A nanobody against a MoaD/ThiS family protein

How does a binder hold a surface where acidic side chains, which are costly to strip of water, lie beside greasy ones? That was the problem posed by this site on a MoaD/ThiS family protein from a Gammaproteobacteria bacterium. Nothing here was measured: every structure and outcome is a computed prediction.

Target: MAVVILQSDFARRHTGGQTTLEVNASDYGSLLAVLDRRYPGLAVSLGVGMAVAIDGEIFPTPLLQAVGPDSEVHFLPVIGGG

Starting nanobody: QVQLVESGGGLVQPGGSLRLSCAASGISFIIIAMGWYRQAPGKQRELVARSLSTGRTKYADSVKGRFTISRDNDKSTVYLQMNSLKPEDTAVYYCNILPYSEAYRGLGHSWGQGTQVTVSS

Computed backbone of the complex, before any changes:
Amino acid sequence: MAVVILQSDFARRHTGGQTTLEVNASDYGSLLAVLDRRYPGLAVSLGVGMAVAIDGEIFPTPLLQAVGPDSEVHFLPVIGGG
Amino acid sequence: QVQLVESGGGLVQPGGSLRLSCAASGISFIIIAMGWYRQAPGKQRELVARSLSTGRTKYADSVKGRFTISRDNDKSTVYLQMNSLKPEDTAVYYCNILPYSEAYRGLGHSWGQGTQVTVSS
């Protein structure tokens, strides 16, 4: 299963404090759908003010990016944005 | 400020081995990824190997089974063990990191100066 890694403050507010989530998905869009079903509203929260790193690479438009069973997905708060 | 110093490059015959080292300093944050890239003259820089925050690894198809990435216990030094070297592996090898706190500001990866690897008979 792919692993999703969240910041502690975000996890405290949205996932009951779980910062590491295992998700079975084949792409970023499907990964968001699984997360939103597990935590209703999470996909919207993850779509605002976040950068996405998949396997150590930042993707500005990750929706169709492949996610594998060994993938690591980081959601990173955007700082300094105007 | 992160500083990266690559070492271990050199001239080697086909079939030989080298071990590259990258010493990172100035790290006060979590590192999402550490890796090795290479660039041959006139070519684009390409990923060789990457170690992710969970210890998962990624390799370019051209080096699988021949190269091994590893990190030491404090995660401030990354190594690339290169075995069965071929002339096509000739390039400048760069280490790089993607820090957690700097990832989304457009700063991206931090790069070192590189170390030359030359494979010729």

Residues are numbered sequentially along each chain, not by an antibody scheme. At the start, the binder's CDR2 lay against target D55, E57 and E72, while CDR1 and CDR3 reached hydrophobic residues such as target L76. Each mutant was built on and compared with the best design so far, the template.

Introducing L52→H into the binder decreased its predicted affinity. The CDR2 leucine had rested against target D55 and E72. The histidine mutant could not be placed reliably, so its contacts offered no explanation.

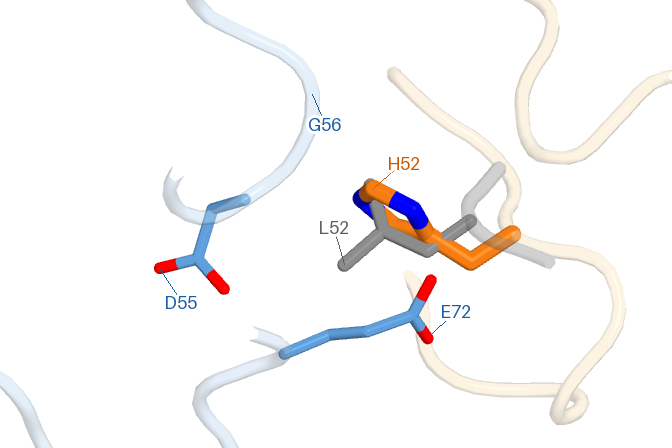
L52→H laid onto the earlier pose near target D55, G56 and E72, with the old side chain gray, the new one orange and target residues blue. Each close-up shows one of several predicted models, with close polar atoms joined by dashes; only those that persist from model to model count as bonds in the text.

On this prediction, L52→K would make binding weaker. Lysine might seem a natural partner for target D55 and E72, but no dependable pose emerged to show a salt bridge. Leucine stayed.

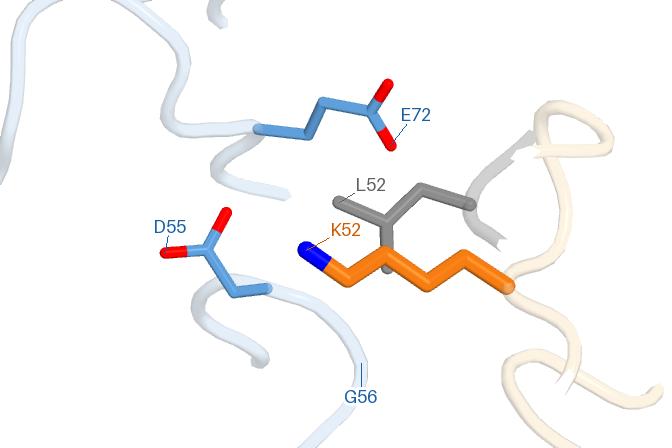
L52→K beside target D55, G56 and E72.

The CDR3 replacement Y104→S was expected to strengthen the complex. Tyrosine had touched target V78 and I79 and hydrogen-bonded to the I79 backbone. Serine kept contact with I79 and paired with it backbone to backbone, suggesting that the ring was dispensable. Binder R56 also gained a bond to the target S71 backbone. This mutant became the template.

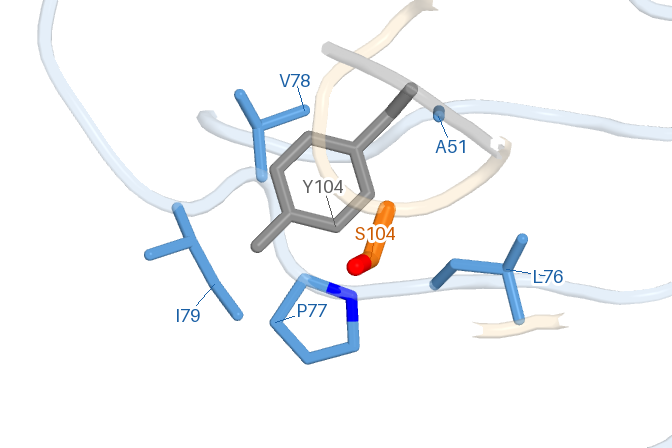
Y104→S with target A51, L76, P77, V78 and I79.

Introducing I32→W sharply decreased predicted affinity. This CDR1 isoleucine had sat against target H74 and L76. The mutant had no trustworthy pose; the large indole may simply not have fitted.

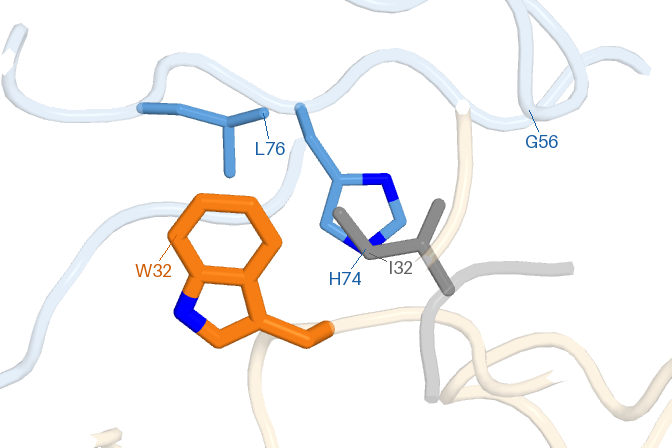
I32→W near target G56, H74 and L76.

By the prediction, S53→R in CDR2 would make binding about the same. Arginine kept the backbone hydrogen bond to target E72 but traded serine's other bonds, to E72 and H74, for packing against H74. Binder R56 lost its bond to target S71. The template kept serine.

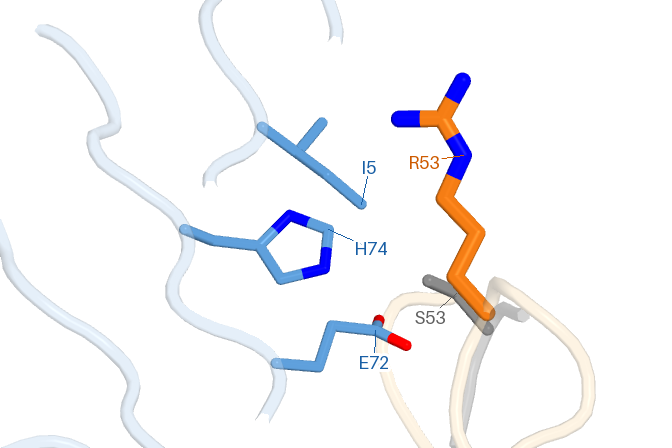
S53→R with target I5, E72 and H74.

R105→G was expected to strengthen the complex. The CDR3 arginine had only grazed target I79, and glycine made similarly faint contact with P77 through I79. Elsewhere, binder Y100 settled against target P77 and bonded to its backbone, and binder L107 met target I58, although binder S104 and H109 lost hydrogen bonds. Glycine probably let the loop reseat itself, and it was carried forward.

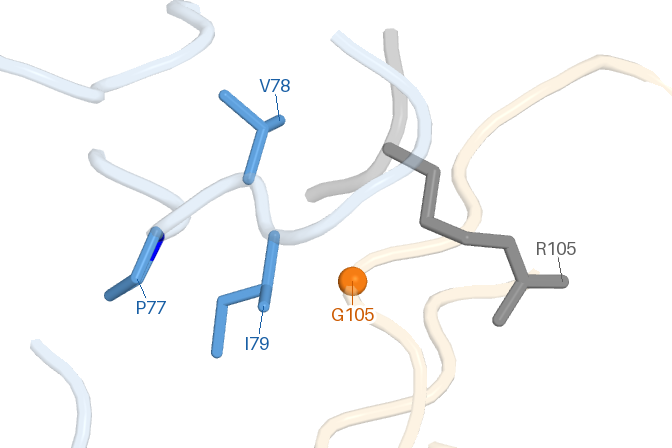
R105→G near target P77, V78 and I79, with the old binder laid onto the new pose.

Introducing L98→S greatly decreased predicted affinity. The CDR3 leucine had covered target G56 and I58. Serine hydrogen-bonded to the G56 backbone but no longer reached I58, and binder Y37, R50 and Y100 each lost a contact. New contacts between binder E102 and target I79 did not compensate, which suggests that nonpolar coverage mattered here.

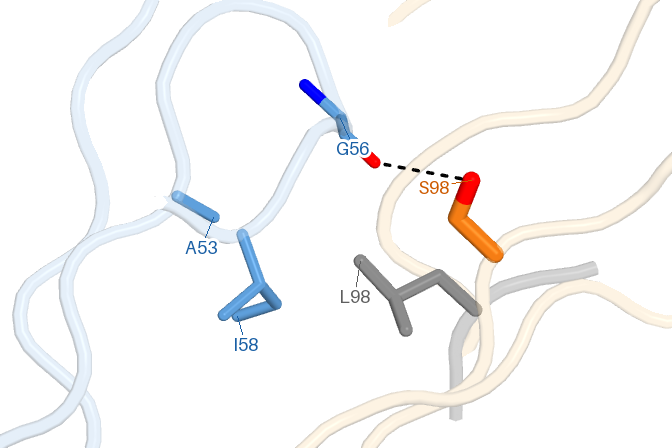
L98→S with target A53, G56 and I58.

Together, R56→T, L98→V and G108→L would make binding far weaker, on this prediction. Binder R56 had lain along target V3 and bonded to the D70 and S71 backbone, L98 had covered target G56 and I58, and G108 had brushed I58. With no reliable pose and all three changed at once, no single replacement could be blamed.

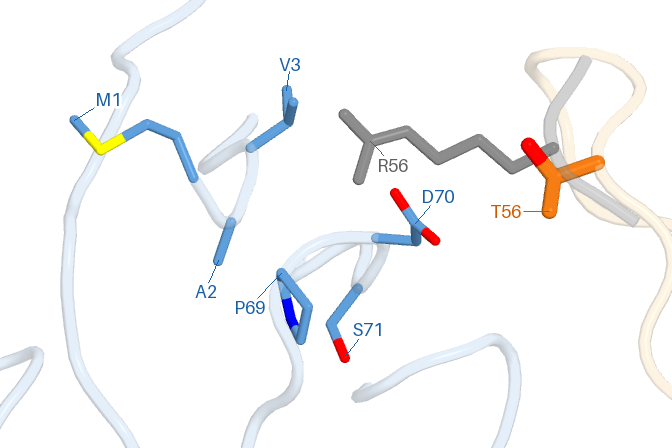
R56→T with target M1, A2, V3, P69, D70 and S71.

L52→Q was expected to weaken the complex. Glutamine still touched target D55 and E72, but binder Y37 lost its hydrogen bond to target E57, and binder R50 its contact with target G56. A polar side chain apparently served less well than leucine, even between acids.

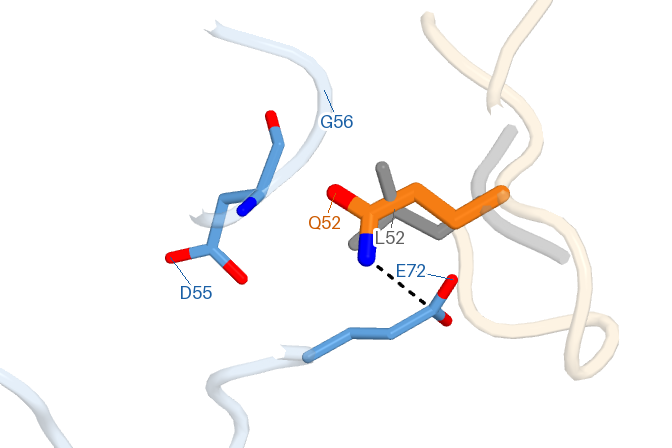
L52→Q beside target D55, G56 and E72.

Introducing T54→Y in CDR2 decreased predicted affinity. Tyrosine kept the backbone bond to target E72 and reached target I5 and T20, but gave up threonine's additional hydrogen bond to E72. That small, well-placed hydroxyl seems to have been worth more than the extra surface.

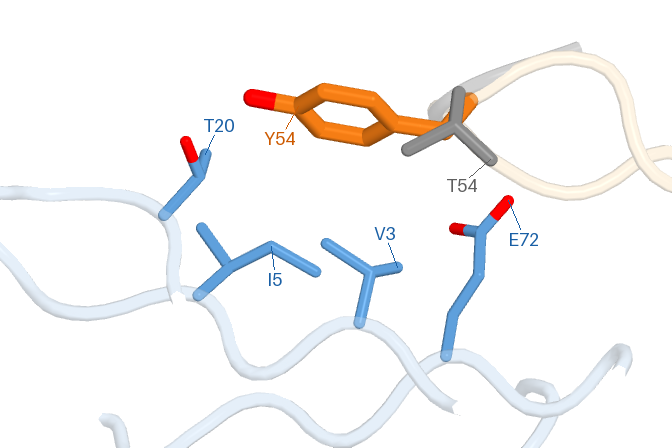
T54→Y with target V3, I5, T20 and E72.

The prediction for S104→W, G105→F and H109→Q combined was much weaker binding. The original CDR3 residues had made only glancing contact, the first two around target I79 and the third at target G56 and E57. The mutant's position was uncertain. Two new aromatic groups may have crowded the loop, but none of the replacements was tested alone.

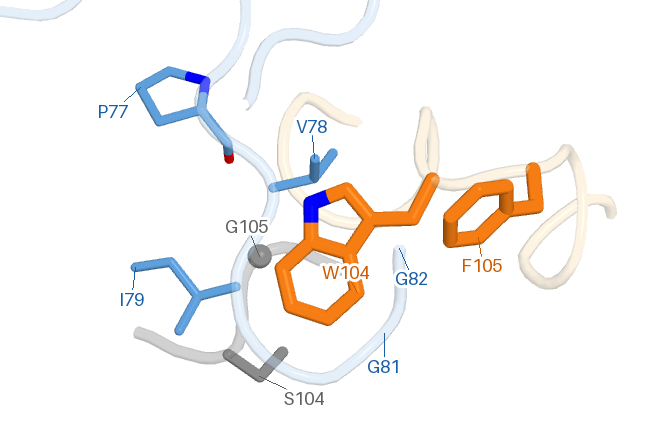
G105→F and S104→W laid onto the earlier pose near target P77, V78, I79, G81 and G82.

S53→D was expected to weaken the complex. Aspartate retained the backbone bond to target E72 and a hydrogen bond to H74, and also touched target I5. However, it brought a negative charge close to E72. Repulsion is the likely explanation, since arginine had been tolerated here.

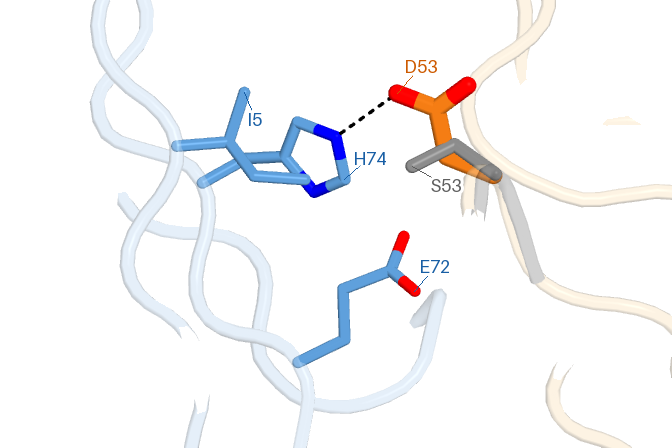
S53→D with target I5, E72 and H74.

Introducing L52→Y sharply decreased predicted affinity, and no credible pose replaced leucine's fit against target D55 and E72. Histidine, lysine, glutamine and tyrosine had all fallen short, suggesting a preference for a compact, nonpolar side chain.

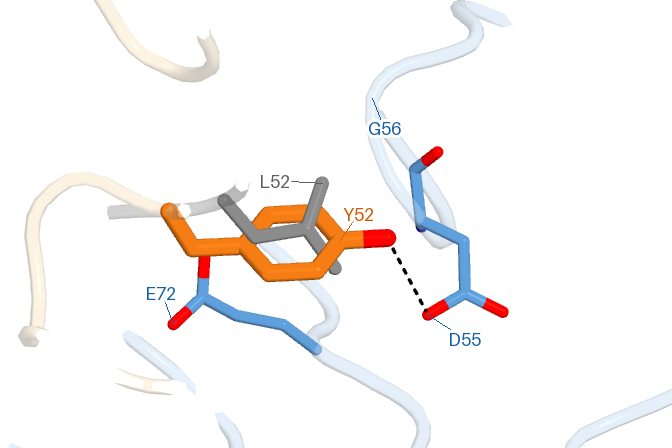
L52→Y beside target D55, G56 and E72.

On this prediction, L98→R, Y100→W and L107→I together would make binding far weaker. Arginine formed a salt bridge with target E57 but left I58. Tryptophan kept the bond to the target P77 backbone and reached A51 and V78, while losing Q7. Isoleucine made no consistent contact where leucine had touched target I58 and L76. Uncovering I58 may have been costly, though the individual effects could not be separated.

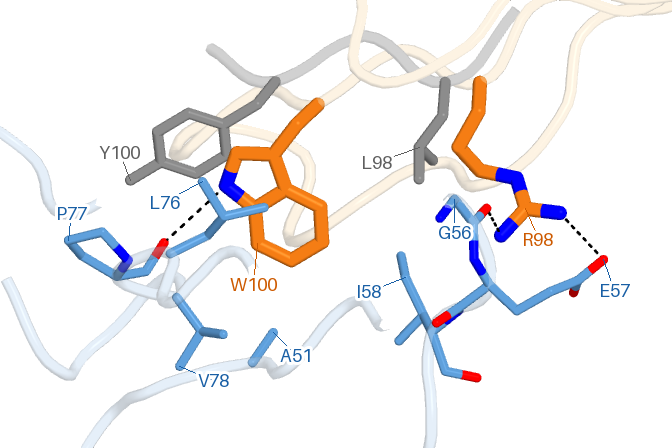
Y100→W and L98→R with target A51, G56, E57, I58, L76, P77 and V78.

The combination of S53→R, G106→V and L107→I was expected to strengthen the complex. Arginine again lay against target H74 and kept the backbone bond to E72. Valine, like the glycine before it, had no lasting target contact, and isoleucine preserved leucine's contacts with target I58 and L76. Binder G105 gained a backbone pairing with target I79, while binder Y37 lost its bond to E57. S53→R alone had been neutral on an earlier template, so the CDR3 pair may have contributed, but neither was isolated. All three entered the template.

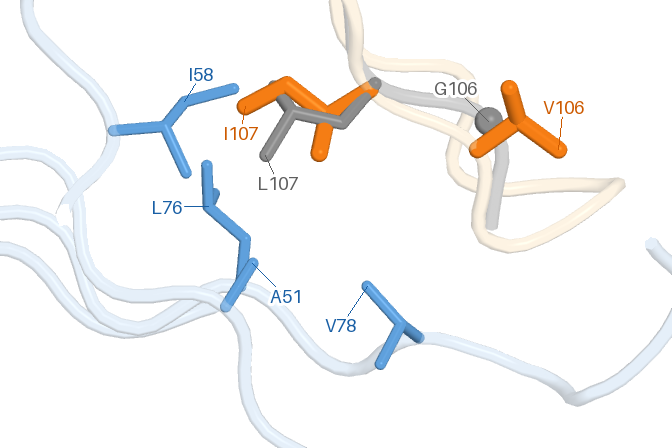
L107→I and G106→V with target A51, I58, L76 and V78.

Introducing Y100→L greatly decreased predicted affinity. Leucine still touched target L76 and P77 but lost Q7 and the hydrogen bond to the P77 backbone. Binder V106 picked up contacts with those same two residues, L76 and P77, yet binder L98, G105 and I107 lost contacts with target G56, I79 and I58, respectively. Tyrosine appeared to help position the whole loop.

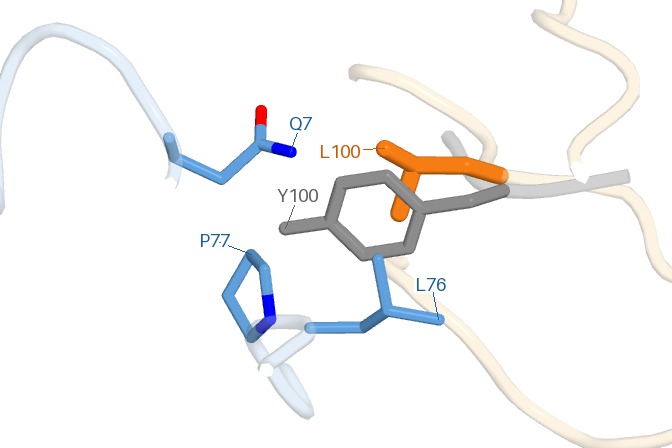
Y100→L with target Q7, L76 and P77.

By the prediction, R50→Q would make binding much weaker. This CDR2 arginine had bonded to the target D55 backbone, lain against G56 and E57, and formed a salt bridge with E57. Shorter and uncharged, glutamine only skimmed D55 and G56, so both reach and charge probably counted.

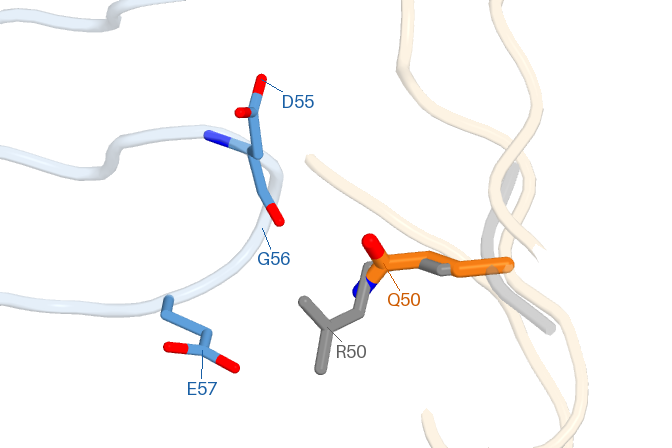
R50→Q with target D55, G56 and E57.

P99→G was expected to strengthen the complex. Neither residue made steady contact with the target, and the only new feature was a seemingly unfavorable approach of binder E102 to target D9. The contacts did not explain the gain, although removing proline's constraint may have relaxed CDR3. This mutant became the template.

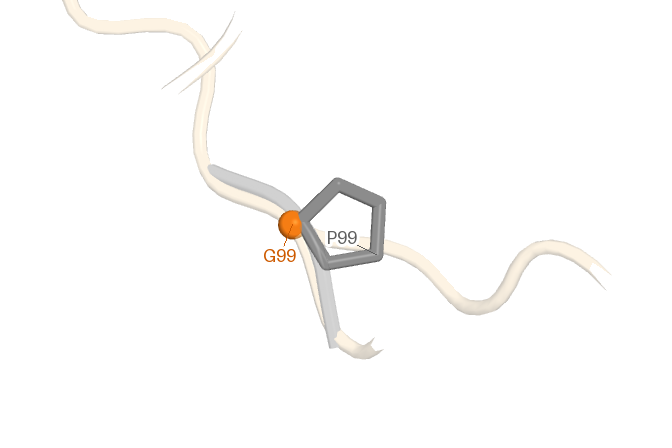
P99→G, with no target residue close enough to be drawn.

Introducing E102→G left predicted affinity essentially unchanged. It removed the negative charge near target D9 and added no lasting contact, so that repulsion was perhaps minor. The template kept glutamate.

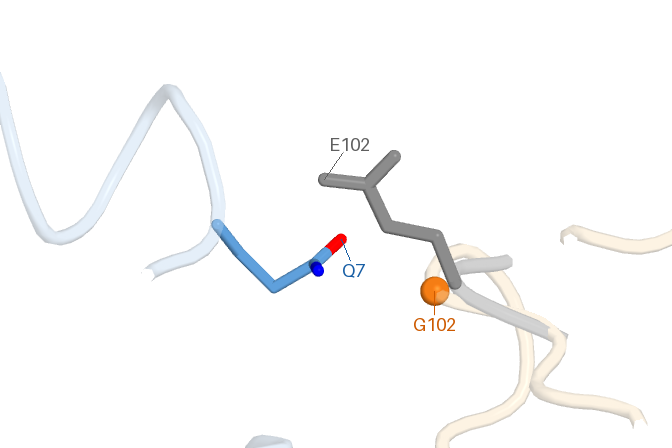
E102→G near target Q7.

The best design overall carried S53→R, P99→G, Y104→S, R105→G, G106→V and L107→I. It was predicted to bind far better than the starting nanobody, with a confidently modelled interface.

Final nanobody: QVQLVESGGGLVQPGGSLRLSCAASGISFIIIAMGWYRQAPGKQRELVARSLRTGRTKYADSVKGRFTISRDNDKSTVYLQMNSLKPEDTAVYYCNILGYSEASGVIGHSWGQGTQVTVSS

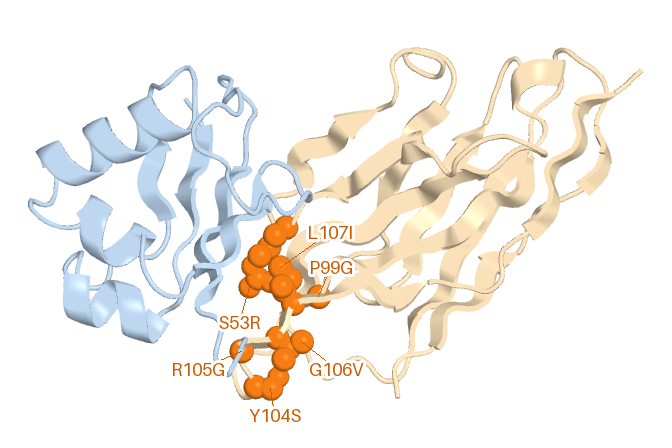
The final complex, with the target pale blue, the binder pale orange and side chains that differ from the start as orange spheres.

On the acidic side of this target, the predictions favor a long, positive arginine at binder position 50, compact leucine at 52 and threonine's hydroxyl at 54. R50 held target D55 and G56 in the final model, although its E57 salt bridge was absent there. Position 53 accepted serine or arginine, both with a backbone bond to target E72. Binder R56 and K58 also contacted the target, at V3 and D70 and at D55 respectively, but neither was tested alone.

On the hydrophobic side, the predictions favor aliphatic side chains at binder positions 32, 98 and 107, covering target H74, L76 and I58, with tyrosine at 100 against target Q7, L76 and P77. Glycine at 99 and 105 and serine at 104 suited a CDR3 that met target I79 through its backbone. They argue against bulky rings at 32, 52 and 54, polar replacements at 52 and 98, and an acid at 53 beside target E72.